Scientist: The target is a DUF2653 domain-containing protein from Bacillales: MEKITFAEEHLINAICIHVASKKQIQPQDVEVELMWDEEYGFSAEVYSLGRKQVFIEVNLIEAIRYYLETQMQLNPYTAGIELVLDEEEGIMAHVTYRS

The starting binder is a nanobody: EVQLVESGGGLVQPGGSLRLSCAASGRTIKINDMAWYRQAPGKGRELVAGITIGFNTYYADSVKGRFTISRDNAKNTLYLQMNSLRPEDTAVYYCVAATIFDIDGDILPEGDYNYWGQGTLVTVSS

This is the structural model for those sequences.
């Protein structure tokens, strides 16, 4: 019934917050580049603490759930979450709440 | 969601062998890196061996030449063959898995493994 849209900047911020929480650092110390590839789908290169790691779609979804719960005070487990590649707006996420 | 269940632990004499297995369930999630950690009584957890989806392997110095990590991606199963066991190998052994991976193929730090099993006890004593 209700739909929330995460633009690329918002997705990057969600990943930074999630990684920072797990590694006990600040979100501004995390760098993220979102990627899409026909063979491998949605992913991100995440740089923190001197290491570059690849996060795959399930990790991006986990970051979105963390954001919904901690920043928006919503139940992250009742949401449908879909990552999409928009030709004009880039990588986005749609969050849908239904009952 | 991924659940990891270890098996194969038990009591063995020094010089003996055990084979640990770890079954991963939750087949909607791609698991990239897996590893075995262990924790002896009164000590911190330590990496024993790790393996990537591409079968690159890592071993702690204390187990090199004695332990072999392997995986069966079709069954989502991780193995640890432990030979020439010593009393200092006594510990609870944990199967761990991660969905992230290091671009350069380096081992992941302990905190990057998202999923942890309950552990299986290995006791090596006379």

How does it sit on the target?

Colleague: It uses its third binding loop, CDR3. Numbering sequentially along each chain, binder Phe101 and Ile103 make backbone hydrogen bonds with Val54 and Lys52 on a target strand. Binder Thr99 and Ile100 cover target Phe55, Ile56, Val58 and Asn59, while binder Asp102 and Asp112 reach target Arg51 and Gln53. All the structures and binding effects here are computed estimates, untested by experiment.

Scientist: Each step is compared with the incumbent, the best design so far. Is the G111A and D112E variant a poorer binder than the start?

Colleague: Yes, it is predicted to be poorer. Binder Gly111 only grazes target Lys22, while binder Asp112 hydrogen-bonds to target Gln53. The variant has no reliable placement. Glutamate's extra length or the loss of glycine's flexibility could be responsible.

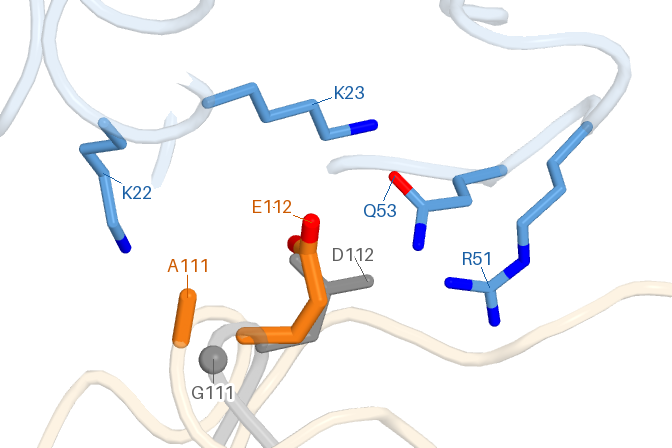
G111A and D112E, with old side chains gray and new ones orange, near target Lys22, Lys23, Arg51 and Gln53 in blue. Throughout, dashed lines are the polar contacts of just the one model drawn; the text follows the consensus of the predictions, so the two can differ.

Scientist: Where does F101P with D102S belong: stronger binder, weaker binder or no change?

Colleague: Weaker, by prediction, and its position on the target is uncertain. Proline lacks the amide hydrogen used in strand pairing, which may disrupt the backbone bond to target Val54. Serine cannot replace binder Asp102's salt bridge to target Arg51. Either loss could matter.

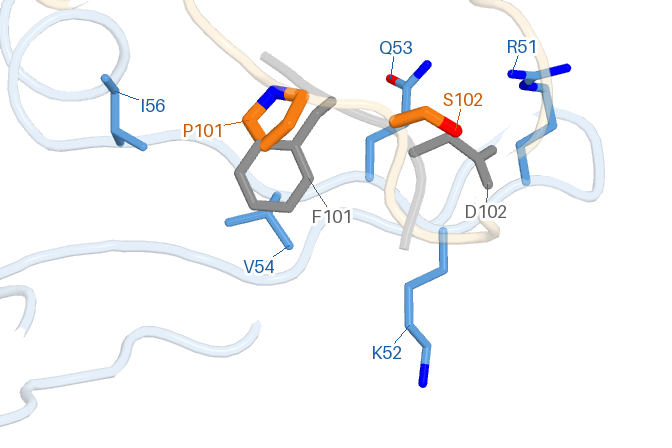
F101P and D102S laid onto the earlier pose, beside target Arg51 and Val54.

Scientist: Would P109L with Y115P make binding worse or better?

Colleague: Worse, as modeled. Binder Pro109 lightly touches target Arg51 and Gln53, and binder Tyr115 brushes target Glu62. No dependable pose emerges afterward. With so little direct contact at stake, removing one proline and adding another may be distorting the loop.

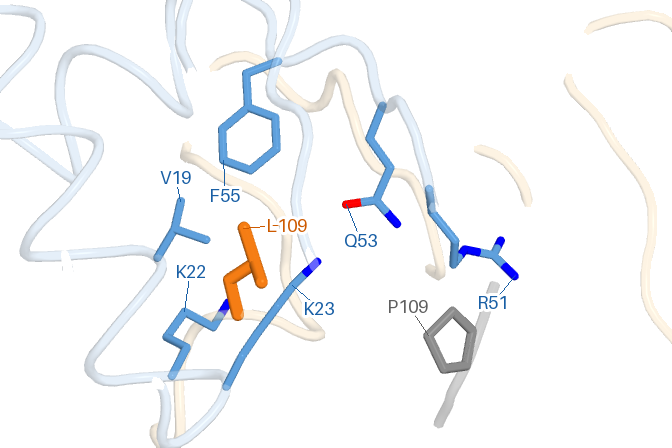
P109L laid onto the earlier pose, near target Arg51, Gln53 and Phe55.

Scientist: Does Y115E alone give a poorer binder?

Colleague: Yes, that is the prediction, again without a trustworthy placement. Glutamate might repel target Glu62. Since both variants lacking binder Tyr115 fall behind, its ring may also support the loop.

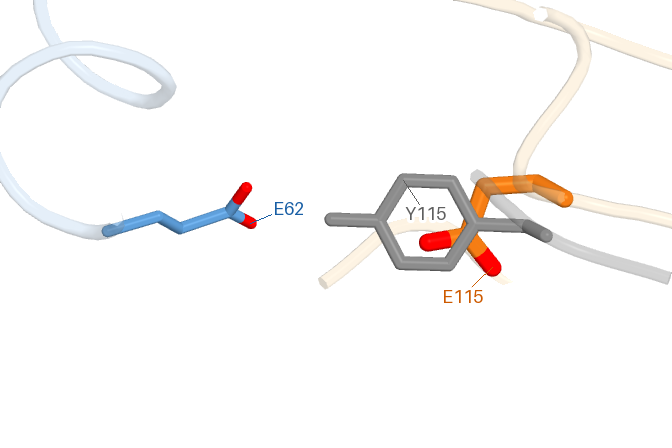
Y115E beside target Glu62.

Scientist: How would you sort D106R with G111E: stronger, weaker or unchanged?

Colleague: Stronger in the model, so this becomes the incumbent. Both positions previously only skim the target. Now binder Arg106 hydrogen-bonds to the backbone of target Gly50 and lies against target Arg51 despite their like charges. Binder Glu111 forms a salt bridge with Lys23 on a target helix. The longer side chains plausibly help by reaching new partners, though neither is assessed alone.

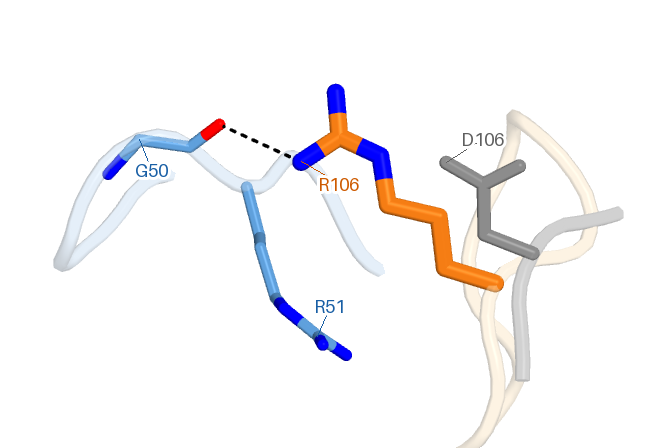
D106R beside target Gly50 and Arg51.

Scientist: Would adding I29D and D112Y help binding or hurt it?

Colleague: It is predicted to hurt badly. In the incumbent, binder Asp112 pairs with target Lys23 as well as bonding to target Gln53, and binder Ile29, in CDR1, just reaches target Val58. The variant cannot be placed with confidence. Losing an acid beside a lysine and adding one near a hydrophobic residue could both be costly.

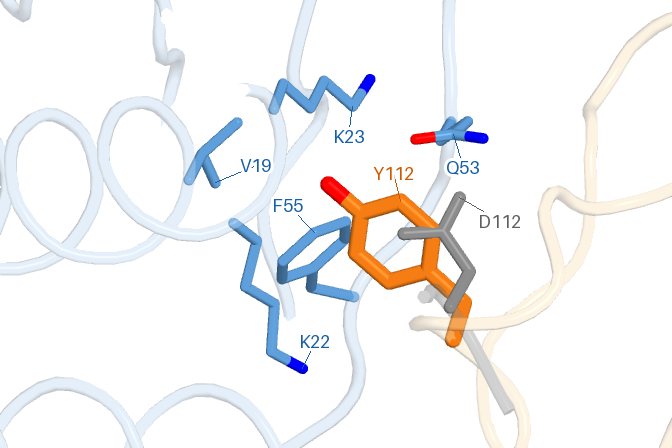
D112Y among target Lys22, Lys23, Gln53 and Phe55.

Scientist: Is the I103V variant a poorer binder than the incumbent?

Colleague: No, it is predicted to be better, and it carries forward. Binder Ile103 rests against target Glu45, Lys52 and Val54. Valine, one carbon smaller, keeps the packing and backbone bond with target Lys52, and binder Glu111 gains packing against target Lys23. Perhaps a smaller side chain that still favors strands lets the loop settle more comfortably.

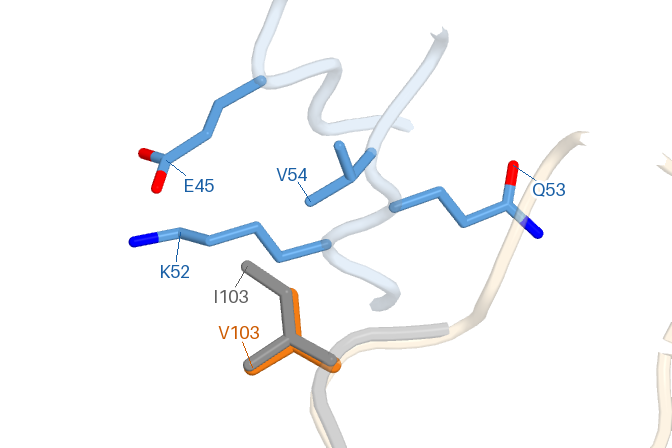
I103V near target Glu45, Lys52 and Val54.

Scientist: Which bin does I29F fall into: stronger, weaker or no change?

Colleague: No real change in computed binding, so the incumbent stays. Binder Ile29 now rests on target Val58, whereas phenylalanine finds no lasting contact, and binder Glu111 loses its packing against target Lys23. Neither contact seems essential.

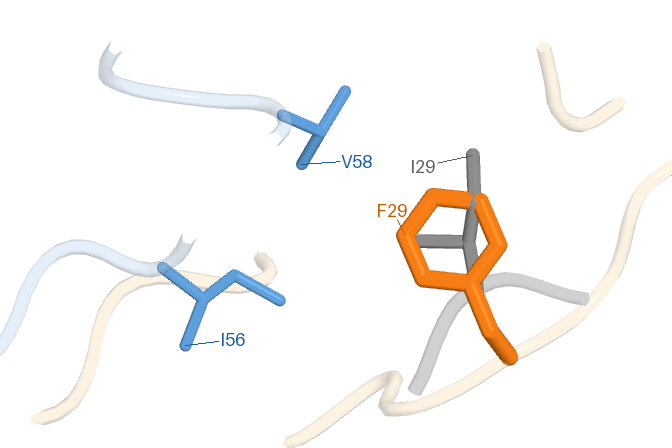
I29F near target Ile56 and Val58.

Scientist: Hypothetically, would I100K with I107N bind worse or better?

Colleague: Far worse, the model suggests, with no convincing pose. Binder Ile100 lies against target Gln53 and Phe55, where a lysine's charge could be expensive to bury. Binder Ile107 bonds to target Arg51 through its backbone, so any harm from asparagine may come through loop shape.

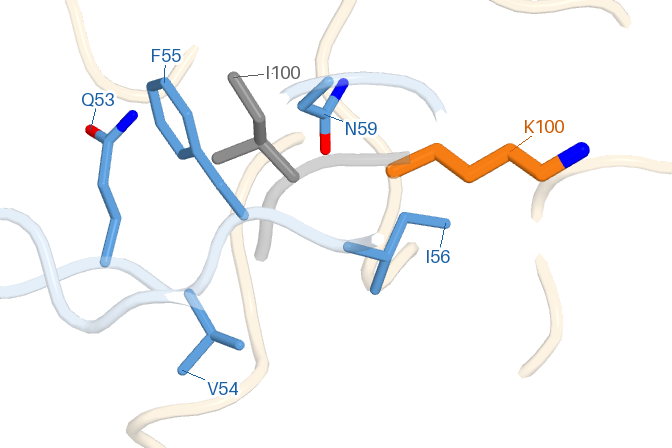
I100K near target Gln53, Phe55 and Asn59.

Scientist: Do F101I and N114D make a poorer binder?

Colleague: No, an equivalent one by prediction, and they are not kept. Binder Ile101 loses the ring's packing against target Val54 but retains the backbone bond. Binder Asn114 hydrogen-bonds to target Glu62, whereas aspartate pairs with target Lys22 instead. Gains and losses may cancel.

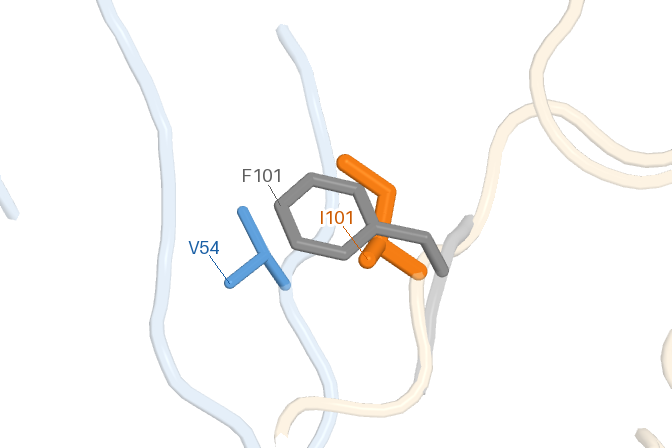
F101I beside target Val54.

Scientist: Is T99S with I100H stronger, weaker or unchanged?

Colleague: Weaker, as computed. Binder Ser99 still touches target Ile56 but loses threonine's packing with target Val58 and hydrogen bond to target Asn59. Binder His100 keeps isoleucine's partners, though it is more polar. New contacts from binder Lys30 to target Ile56 and binder Tyr115 to target Glu62 apparently do not compensate. This patch may prefer branched, more hydrophobic side chains.

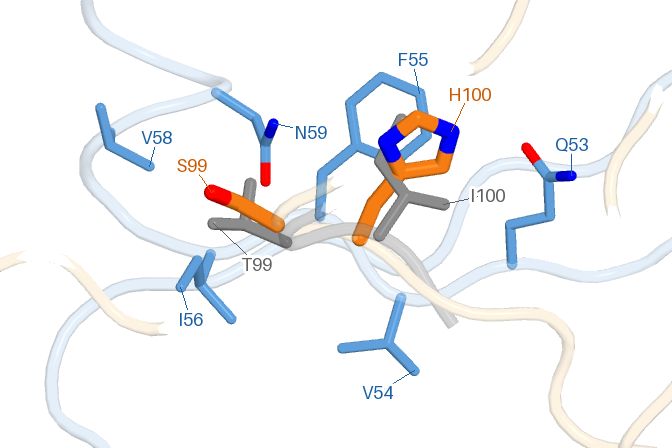
T99S and I100H near target Phe55, Ile56, Val58 and Asn59.

Scientist: Would V103D with R106Y worsen binding or improve it?

Colleague: It is expected to worsen it. Binder Asp103 keeps valine's contacts with target Lys52 and adds a salt bridge. Binder Tyr106 still leans on target Arg51 but loses the bond to target Gly50. That loss, or the cost of stripping water from aspartate, may outweigh the new charge pair.

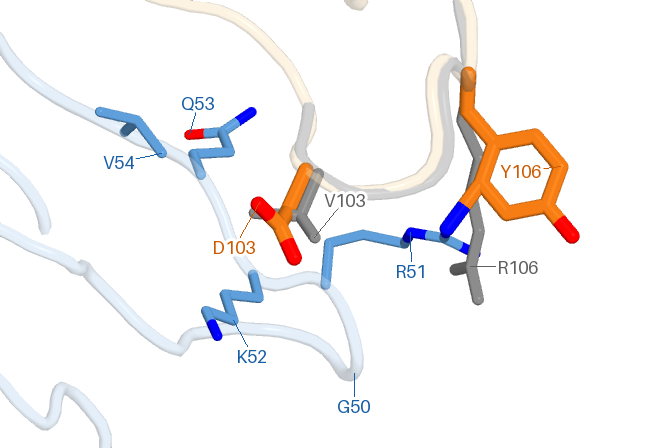
V103D and R106Y beside target Gly50, Arg51 and Lys52.

Scientist: Is the binder poorer with K30I and F55G?

Colleague: No, predicted binding is about equal, so the incumbent stands. Binder Ile30 packs against target Ile56, which lysine only grazes, and binder Ile100 gains contact with target Asn59. The binder's own position 55, in CDR2, has no stable contact either way. The added packing brings no evident net benefit.

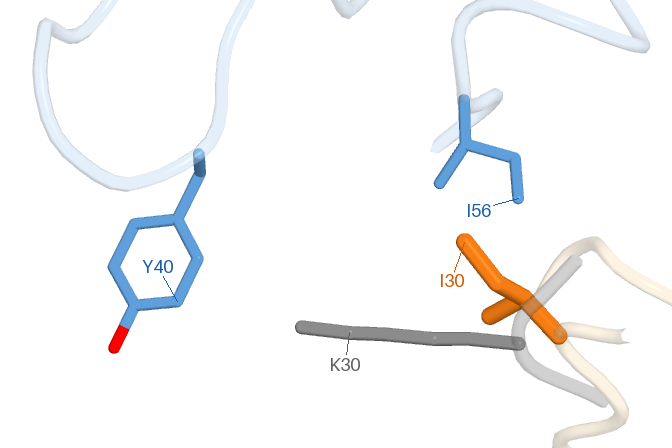
K30I near target Tyr40 and Ile56.

Scientist: Sort F55G with T57I: stronger, weaker or no change?

Colleague: Stronger, by prediction, and both mutations are kept. Neither CDR2 position holds a target contact before or after, and binder Glu111 loses its packing against target Lys23, so the contacts do not explain the gain. Neither mutation appears alone, so the credit stays with the pair.

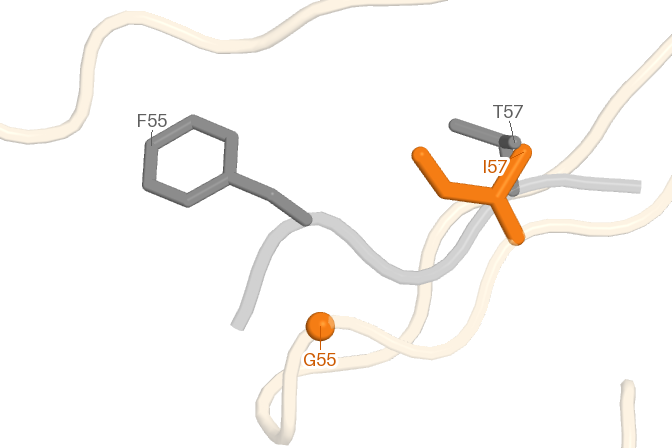
F55G and T57I, with no target residue close enough to draw.

Scientist: Would F101H with V103E bind worse or better?

Colleague: Far worse in the model. Both backbone bonds to the target strand survive. Binder Glu103 gains a salt bridge with target Lys52 but also sits close to the negatively charged target Glu45. Both variants with an acid at binder position 103 lose ground, suggesting that it suits this spot poorly, although histidine may contribute here.

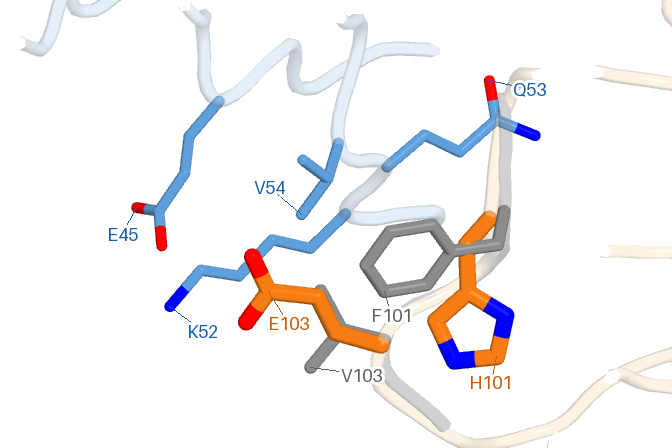
F101H and V103E near target Glu45, Lys52 and Val54.

Scientist: Is the N32F and D112E variant a poorer binder?

Colleague: Yes, predicted to be much poorer, with no reliable placement. Binder Asn32 scarcely meets target Ile56, while binder Asp112 engages target Lys23 and Gln53. Glutamate preserves the charge but may miss that geometry, and the bulky phenylalanine could also interfere.

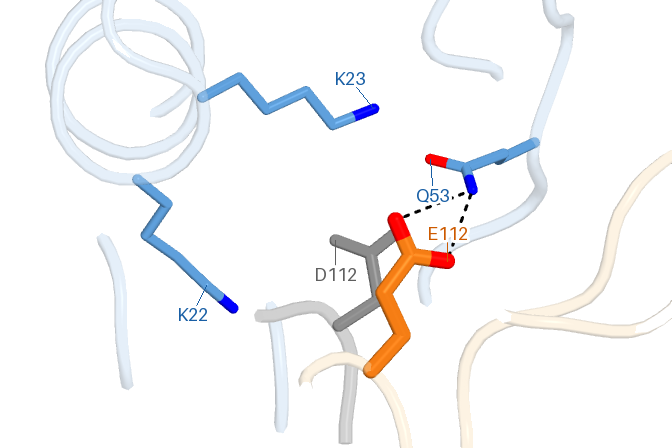
D112E near target Lys22, Lys23 and Gln53.

Scientist: Where do I53W and G54N in the binder fall: stronger, weaker or unchanged?

Colleague: Stronger, as modeled, making this the incumbent. Neither CDR2 position contacts the target consistently before or after, but binder Asp112 gains a salt bridge with target Lys22. An indirect shift in the loops is possible, though the contacts do not show how.

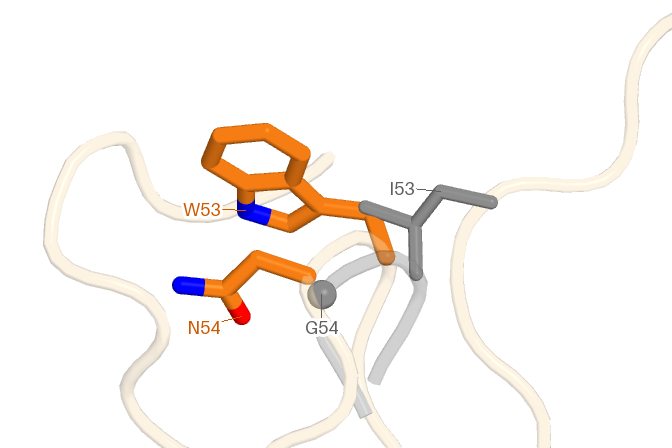
I53W and G54N, with no target residue near enough to show.

Scientist: Which design comes out best overall?

Colleague: The one carrying I53W, G54N, F55G, T57I, I103V, D106R and G111E. It has a confidently modeled interface and is predicted to bind far better than the start: EVQLVESGGGLVQPGGSLRLSCAASGRTIKINDMAWYRQAPGKGRELVAGITWNGNIYYADSVKGRFTISRDNAKNTLYLQMNSLRPEDTAVYYCVAATIFDVDGRILPEEDYNYWGQGTLVTVSS

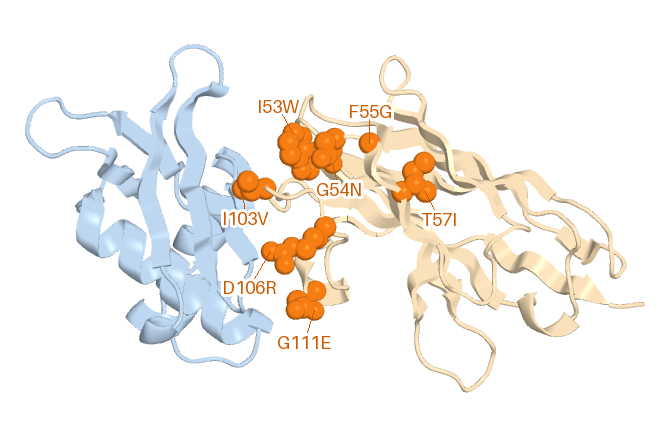
The final complex, with the target pale blue, the binder pale orange and side chains that differ from the start as orange spheres.

Scientist: So what does this target want from a binder?

Colleague: The predictions favor a CDR3 that pairs its backbone with target Val54 and Lys52 through binder positions 101 and 103. Phenylalanine, or apparently isoleucine, suits the former, and compact valine the latter. Binder Thr99 and Ile100 cover the neighboring hydrophobic patch. Around that core, binder Asp102, Arg106 and the Ile107 backbone engage target Gly50 and Arg51, while the binder's acidic Glu111 and Asp112 meet target Lys22 and Lys23. The retained CDR2 mutations are favored too, without direct contact.

The predictions disfavor charge at binder position 100, acids at 103, proline at 101, and replacing binder Asp112 or Tyr115. Most of those cautions come from paired mutations, so the blame on any single residue remains an inference.